# Nanobody mutations against a Rhizobium SH3b domain-containing protein

The target is an SH3b domain-containing protein from Rhizobium, and the sequence used may represent just one domain.

Target sequence: MKFRTKIQLTLLAGALATAGPIVGQAAATEYAKTDVVLRSGPSALFPAVGTVLAGSRVHMYGCTKQIRWCDVRVCGRRGWIPSGDVDIEYHRQRMPISTYVHVAEKPAIAVVSFDIDTYWSQNYSQLYFYDEIGNWRTIN

The binder is a 113-residue nanobody.

Starting sequence: QVQLVESGGGLVQPGRSLRLSCAASGYTISRYYSAWYRQAPGKQRELVASISRFGSTKYADSVKGRFTISRDNGKNTVYLQMNSLKPEDTAVYYCNVDGDLYWGQGTQVTVSS

Modelled complex:
Amino acid sequence: MKFRTKIQLTLLAGALATAGPIVGQAAATEYAKTDVVLRSGPSALFPAVGTVLAGSRVHMYGCTKQIRWCDVRVCGRRGWIPSGDVDIEYHRQRMPISTYVHVAEKPAIAVVSFDIDTYWSQNYSQLYFYDEIGNWRTIN
Amino acid sequence: QVQLVESGGGLVQPGRSLRLSCAASGYTISRYYSAWYRQAPGKQRELVASISRFGSTKYADSVKGRFTISRDNGKNTVYLQMNSLKPEDTAVYYCNVDGDLYWGQGTQVTVSS
């Protein structure tokens, strides 16, 4: 799936707030760069828990130490997407994480770890794969 | 990208057998959960059988002992062997891979005397 170039003027989207509830821009906001599968852990082998459309705003909790996978919430669902599929809006410009860490004066990407017992029990206890969590622990 | 193609449906008499196949391309199905669902007209789609990445199988109560899900990794194909078919098994059967992520187009199974 090709990603969409929405970097230039999300300012137009900002202007749309003239009539309804006003949503202020955060100092940095995160978006899905492409259509991407939301995974139940930081690997493509973990069960999928949804899909994320390109351009969707996401809430990013952080990324793994090597910044390969990022823990996000989008449309009420929690999961992991590859770091390469995240754009960060910084100073009204959208850019990949790799660019953000070089151009931001004080870049802060929280480092998160994956504890399957906590993560799955909080987010996926009703899903089909939960009862095999013991098997998934051994994949580590 | 990923495609799932079901085959093997048809019209059969009660008590007969059918074998459904779901051939996958662009995806290694042995690494993921696979399932067969069915939907009769006017009813909600229901799980029929599943096989986990680890080989564990589950069946709807209505098909236990009659249906068997299996996987052939060399052909990248999931099967549903349906024995002792009953009229209430009449439905469109759908292949599903990786939870709700990938679905086939469906294959019609009709069991009538």
């Amino acid at each position: 799936m090709k990603f969409r170039t929405k970097i230039q003027l999300t300012l137009l989207a900002g202007a749309l707030a003239t009539a309804g509830p006003i949503v202020g821009q955060a100092a940095a906001t995160e978006y899905a760069k492409t259509d991407v599968v939301l995974r139940s852990g930081p690997s493509a082998l973990f069960p999928a828990v949804g899909t994320v459309l390109a351009g969707s705003r996401v809430h990013m909790y952080g990324c793994t130490k090597q910044i390969r996978w990022c823990d996000v919430r989008v449309c009420g669902r929690r999961g992991w997407i590859p770091s390469g599929d995240v754009d960060i809006e910084y100073h009204r410009q959208r850019m990949p994480i790799s660019t953000y860490v070089h151009v931001a004066e004080k870049p802060a990407i929280a480092v998160v770890s994956f504890d399957i017992d906590t993560y799955w029990s909080q987010n996926y206890s009703q899903l089909y794969f939960y009862d095999e969590i013991g098997n998934w622990r051994t994949i580590n | 990208q990923v495609q799932l193609v079901e085959s093997g449906g048809g019209l059969v008499q009660p008590g007969r057998s059918l074998r459904l196949s779901c051939a996958a391309s662009g995806y290694t199905i042995s690494r993921y959960y696979s399932a067969w669902y069915r939907q009769a007209p006017g009813k909600q789609r229901e799980l029929v059988a599943s096989i986990s990445r680890f080989g564990s199988t589950k069946y709807a109560d209505s098909v236990k002992g009659r249906f068997t899900i299996s996987r052939d990794n060399g052909k990248n194909t999931v099967y549903l062997q349906m024995n002792s078919l009953k009229p209430e098994d009449t439905a469109v059967y759908y292949c599903n891979v990786d939870g709700d992520l990938y679905w086939g187009q469906g294959t019609q199974v009709t069991v009538s005397s």

Numbering runs sequentially along each chain and follows no antibody convention. The target site includes strand residues Val37 and Arg39, loop residues Ala44, Leu45, Ala48, Tyr128, Asp131 and Glu132, and helical residues Asn135, Trp136 and Ile139. The nanobody meets it with its three binding loops, CDR1, CDR2 and CDR3.

All structures and effects on binding are computed estimates, with no experimental test behind them. Each candidate is made from, and compared with, the parent sequence, meaning the best design so far.

## Arg31 to Val, Arg53 to Val and Gly99 to Val

Together, these mutations are predicted to be severely damaging. In the parent, Arg31 of CDR1 rests on target Leu45, Arg53 of CDR2 lies against target Trp136 and Ile139, and the Gly99 backbone in CDR3 hydrogen bonds to target Tyr128. Valine lacks arginine's reach and glycine's flexibility, so all three loops could suffer. The candidate has no reliable modeled pose, and the cause cannot be localized.

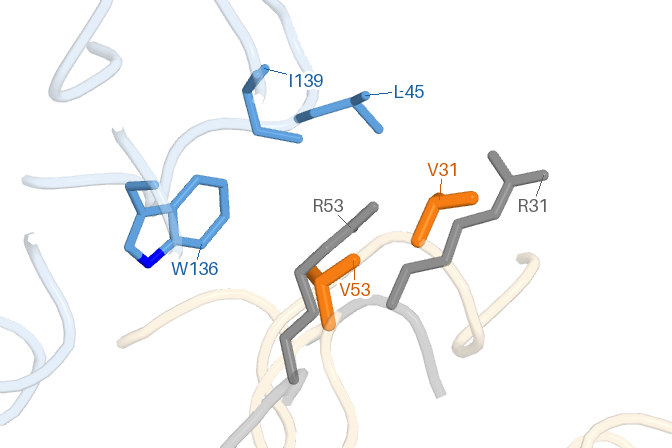
Arg53 to Val and Arg31 to Val near target Leu45, Trp136 and Ile139, with old side chains gray, new ones orange and target residues blue. The close-ups each come from a single predicted structure, whose polar contacts are dashed; the description keeps to bonds found in a majority of the models.

## Arg31 to Leu and Tyr32 to Phe

This CDR1 pair is predicted to be advantageous. Leu31 keeps arginine's contact with target Leu45. Phe32 gives up tyrosine's hydrogen bond to the backbone of target Ala44 and also settles against Leu45. Nonpolar cover for this leucine may be worth more than the lost bond, though neither mutation is tested alone. Both enter the parent sequence.

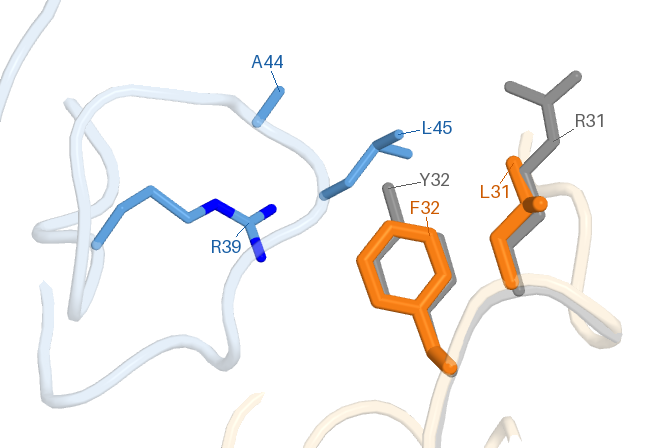
Tyr32 to Phe and Arg31 to Leu beside target Arg39, Ala44 and Leu45.

## Phe32 to Tyr, Arg53 to Met and Asp98 to Gly

The predicted effect is severely damaging. In the parent, Phe32 contacts target Leu45 and Arg53 contacts target Trp136, while Asp98 in CDR3 forms a salt bridge with target Arg39 and a hydrogen bond to the backbone of target Ala48. Glycine has no side chain for such interactions, and the candidate finds no dependable pose. Tyr32 is compatible with the starting complex, so suspicion falls more on the other two mutations.

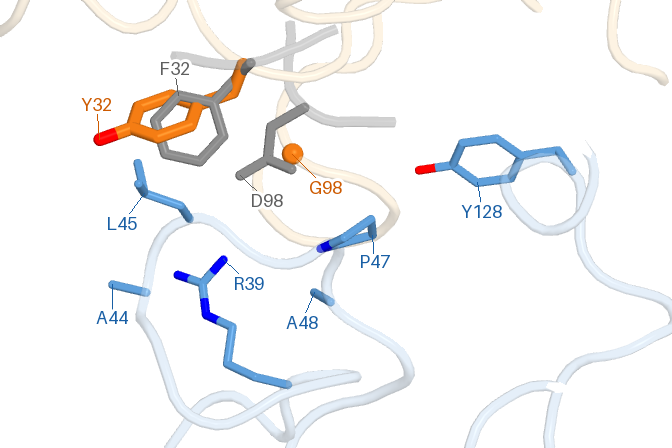
Asp98 to Gly and Phe32 to Tyr with target Arg39, Ala44, Leu45, Ala48 and Tyr128.

## Arg53 to Met, Ser56 to Asn and Asp98 to Ala

This candidate's mutations are also predicted to be severely damaging, leaving its placement uncertain. Ser56 in CDR2 only grazes target Glu132, so it has little contact to lose. Alanine cannot reproduce Asp98's charge pairing with target Arg39, and methionine removes the positive charge that Arg53 holds against target Trp136. Either loss could matter, but they again occur together.

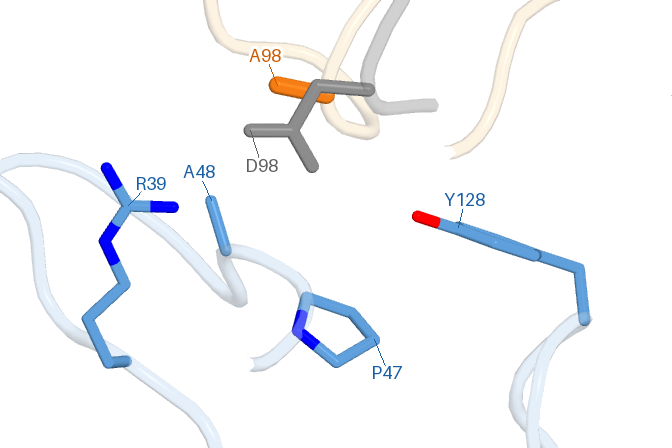
Asp98 to Ala near target Arg39, Pro47, Ala48 and Tyr128.

## Leu31 to His, Phe32 to Pro and Leu101 to Asn

Modeling predicts that this combination is highly damaging. The parent's Leu31 and Phe32 cover target Leu45, and Leu101 in CDR3 sits against target Val37 and Ala48. No credible pose emerges for the candidate. Histidine and asparagine bring polar groups to nonpolar patches, while proline may distort CDR1.

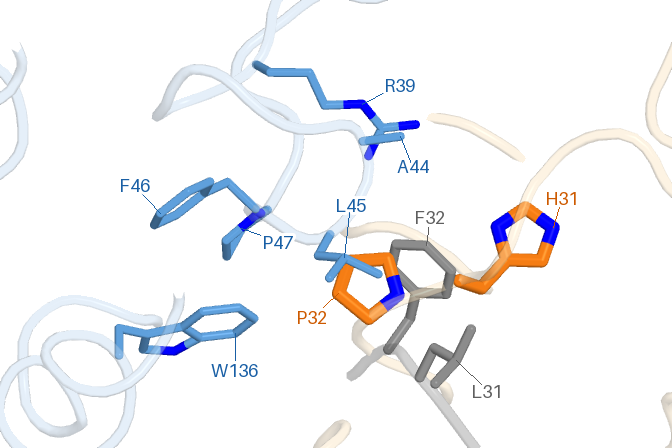
Phe32 to Pro and Leu31 to His near target Ala44, Leu45, Phe46 and Pro47.

## Phe54 to Tyr

On its own, this mutation is predicted to be severely damaging. Phe54 in CDR2 nestles among target Glu132, Asn135, Trp136 and Ile139. Tyrosine adds only a hydroxyl, yet the complex can no longer be modeled reliably. A reasonable inference is that the ring fits closely, in a space unsuited to an extra polar group.

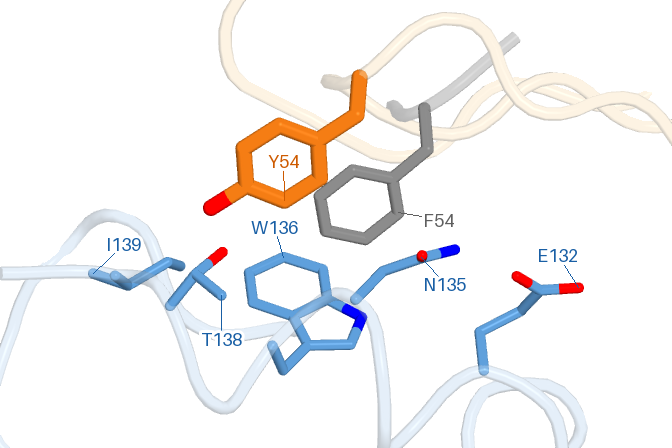
Phe54 to Tyr among target Glu132, Asn135, Trp136, Thr138 and Ile139.

## Tyr33 to Asp, Phe54 to Trp and Leu101 to His

These three are predicted to be highly damaging and yield no settled pose. Aspartate removes the ring that Tyr33 in CDR1 lays against target Tyr128. Tryptophan may be too large for Phe54's place beside target Trp136, and histidine is more polar than the leucine facing target Val37 and Ala48. Their separate contributions are unknown.

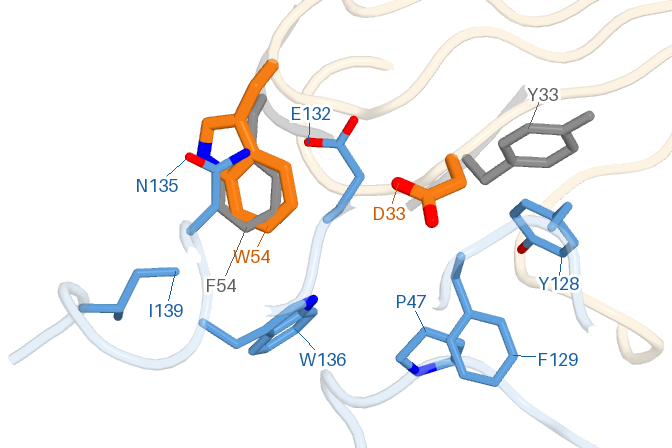
Phe54 to Trp and Tyr33 to Asp with target Tyr128, Glu132, Asn135, Trp136 and Ile139.

## Tyr27 to Arg, Ser52 to Ala and Arg53 to Tyr

A severely damaging effect is predicted for this set. Tyr27 in CDR1 has no persistent target contact, but Ser52 in CDR2 hydrogen bonds to target Glu132, and Arg53 leans on target Trp136. Alanine lacks serine's hydroxyl, and tyrosine replaces a flexible cation with a rigid ring. Either might unsettle CDR2, although no trustworthy pose is available to show this.

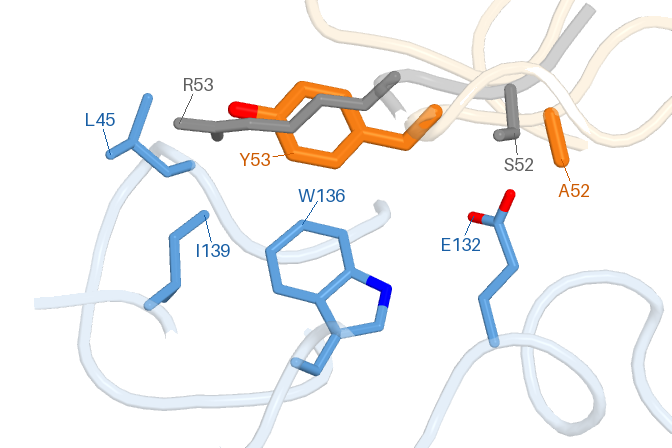
Arg53 to Tyr and Ser52 to Ala near target Leu45, Glu132, Trp136 and Ile139.

## Gly99 to Phe

This mutation is predicted to be damaging, though less so than the earlier setbacks. Phe99 stacks its bulk against target Tyr128 in place of glycine's backbone hydrogen bond, and nanobody Leu101 loses contact with target Ala48. The larger side chain probably shifts CDR3, costing more than the new packing provides.

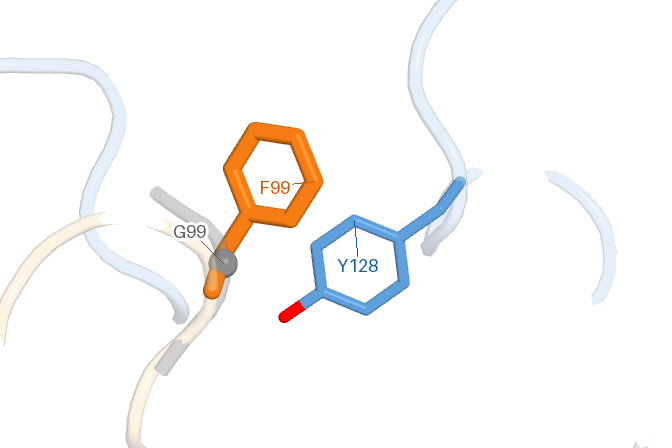
Gly99 to Phe beside target Tyr128.

## Ser52 to Gly and Phe54 to His

The pair is predicted to be severely damaging, with no convincing pose. Glycine removes the hydroxyl that bonds to target Glu132, while histidine offers a smaller, more polar ring to target Trp136 and Ile139. The result fits a sensitive position 54 but does not isolate the role of Ser52.

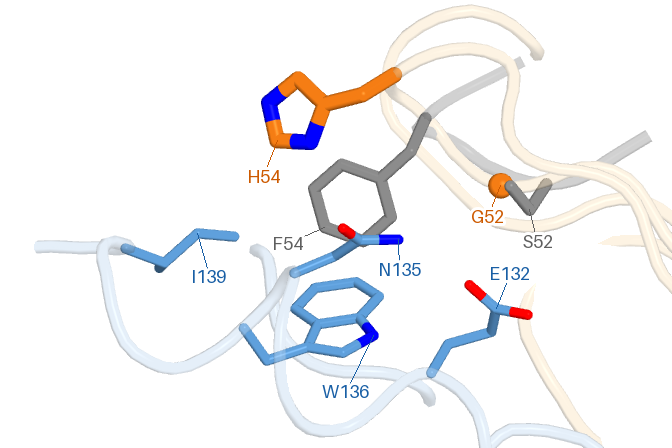
Phe54 to His and Ser52 to Gly with target Glu132, Asn135, Trp136 and Ile139.

## Tyr33 to His

This single mutation is predicted to be advantageous. Histidine rests against target Tyr128 just as tyrosine does, so the contacts do not explain the gain. The smaller ring may simply fit more comfortably. His33 joins Leu31 and Phe32 in the parent sequence.

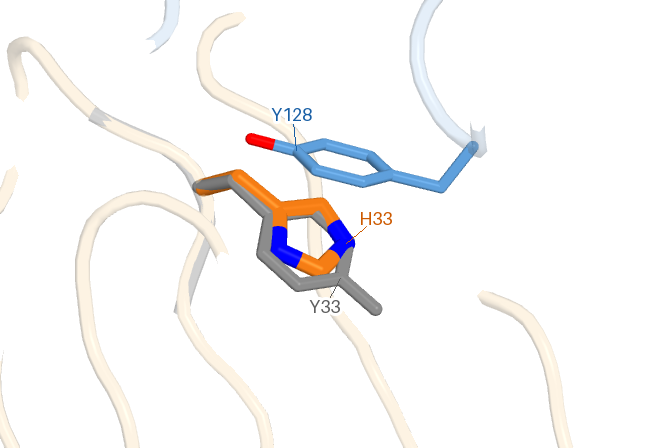
Tyr33 to His beside target Tyr128.

## Phe54 to Tyr and Lys58 to Leu

In combination, these are predicted to be highly damaging. The parent's Phe54 now contacts target Glu132, Asn135 and Trp136, and Lys58 in CDR2 forms a salt bridge with target Asp131 that leucine cannot make. The candidate's pose is unresolved. Since Tyr54 alone has the same effect in the previous parent, this says little about Lys58.

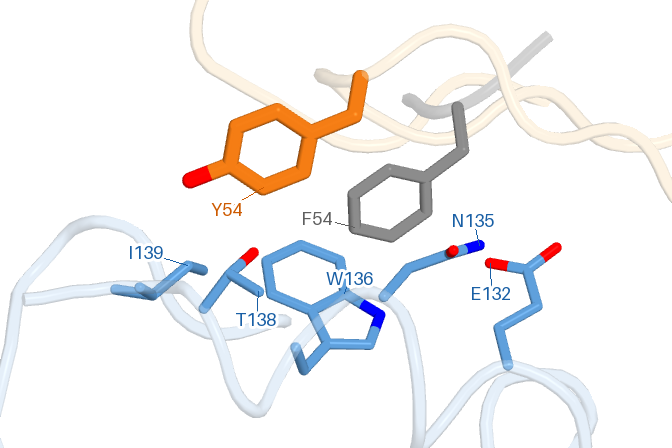
Phe54 to Tyr near target Glu132, Asn135, Trp136, Thr138 and Ile139.

## Phe54 to Val

The prediction for this mutation is severely damaging, again without a reliable pose. Valine is nonpolar but probably too short to span target Glu132, Asn135 and Trp136 as the phenyl ring does. Taken with the tyrosine result, this suggests that position 54 needs a particular shape as well as nonpolar character.

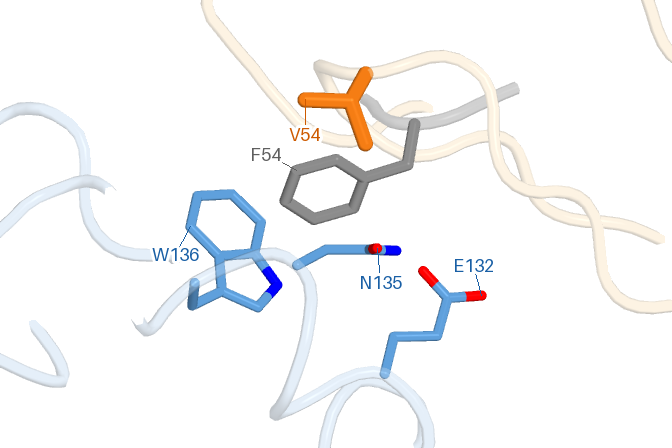
Phe54 to Val with target Glu132, Asn135 and Trp136.

## Phe54 to Val and Gly99 to Asp

This pairing is predicted to be severely damaging too, and gives no dependable complex. Valine removes the ring beside target Trp136, while aspartate adds charge and bulk where the Gly99 backbone bonds to target Tyr128. Val54 alone is enough for such a loss, so Asp99 evidently does not rescue it, and its own effect is unclear.

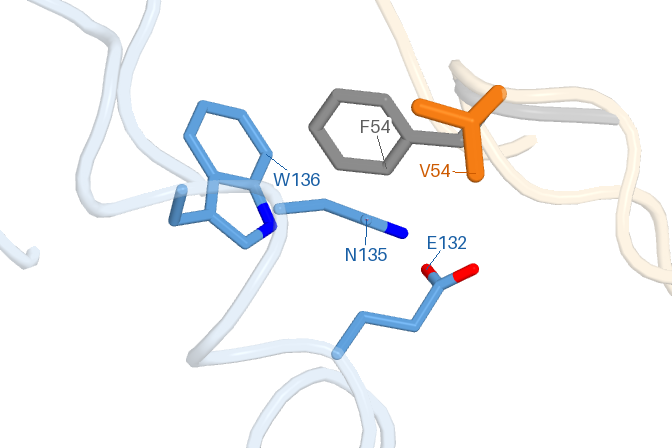
Phe54 to Val, with the candidate overlaid on the parent's pose, near target Glu132, Asn135 and Trp136.

## Tyr27 to Val, Ser56 to Arg and Thr57 to Ile

These mutations are predicted to be advantageous as a group. Where Ser56 only brushes target Glu132, Arg56 lies along it, forms a salt bridge with it and hydrogen bonds to the backbone of target Asp131. A long, positive side chain suits this acidic loop. Positions 27 and 57 make no lasting target contact before or after, but could influence loop shape, so the gain cannot be assigned to Arg56 alone. All three are carried forward.

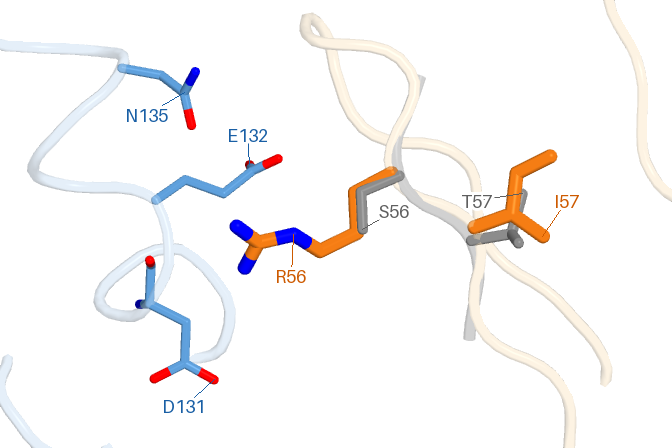
Ser56 to Arg and Thr57 to Ile near target Asp131, Glu132 and Asn135.

## The resulting design

The best design carries Val27, Leu31, Phe32, His33, Arg56 and Ile57. It is predicted to be much better than the starting nanobody, and its interface is modeled with confidence.

Final sequence: QVQLVESGGGLVQPGRSLRLSCAASGVTISLFHSAWYRQAPGKQRELVASISRFGRIKYADSVKGRFTISRDNGKNTVYLQMNSLKPEDTAVYYCNVDGDLYWGQGTQVTVSS

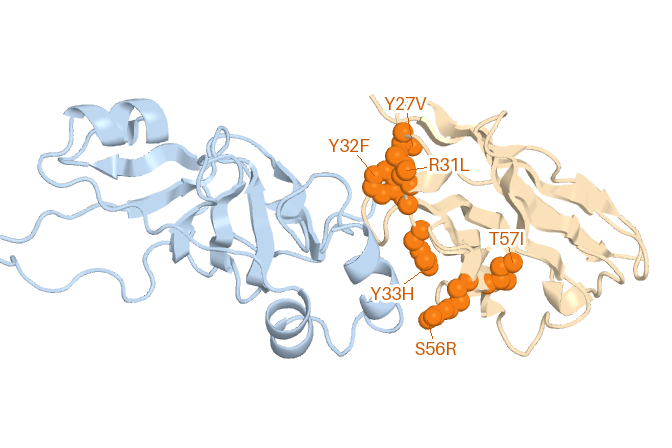
The final complex, with the target pale blue, the nanobody pale orange and side chains that differ from the start as orange spheres.

## What this target wants from a binder

The predictions most clearly favor keeping binder Phe54 against target Glu132, Asn135, Trp136 and Ile139. They also favor glycine at binder position 99, whose backbone bonds to target Tyr128, and histidine over tyrosine at position 33 beside that same ring.

Other preferences rest on combined mutations and are less certain. The models favor nonpolar Leu31 and Phe32 over target Leu45, Leu101 against target Val37 and Ala48, and Arg53 on target Trp136. Among polar contacts, they favor Asp98 opposite target Arg39, and Ser52 and Arg56 at target Glu132.

The predictions argue against replacing Phe54, even with tyrosine, and against a bulky residue at position 99. More tentatively, they discourage removing the charge pairing at Asp98 or bringing polar side chains to the nonpolar patches.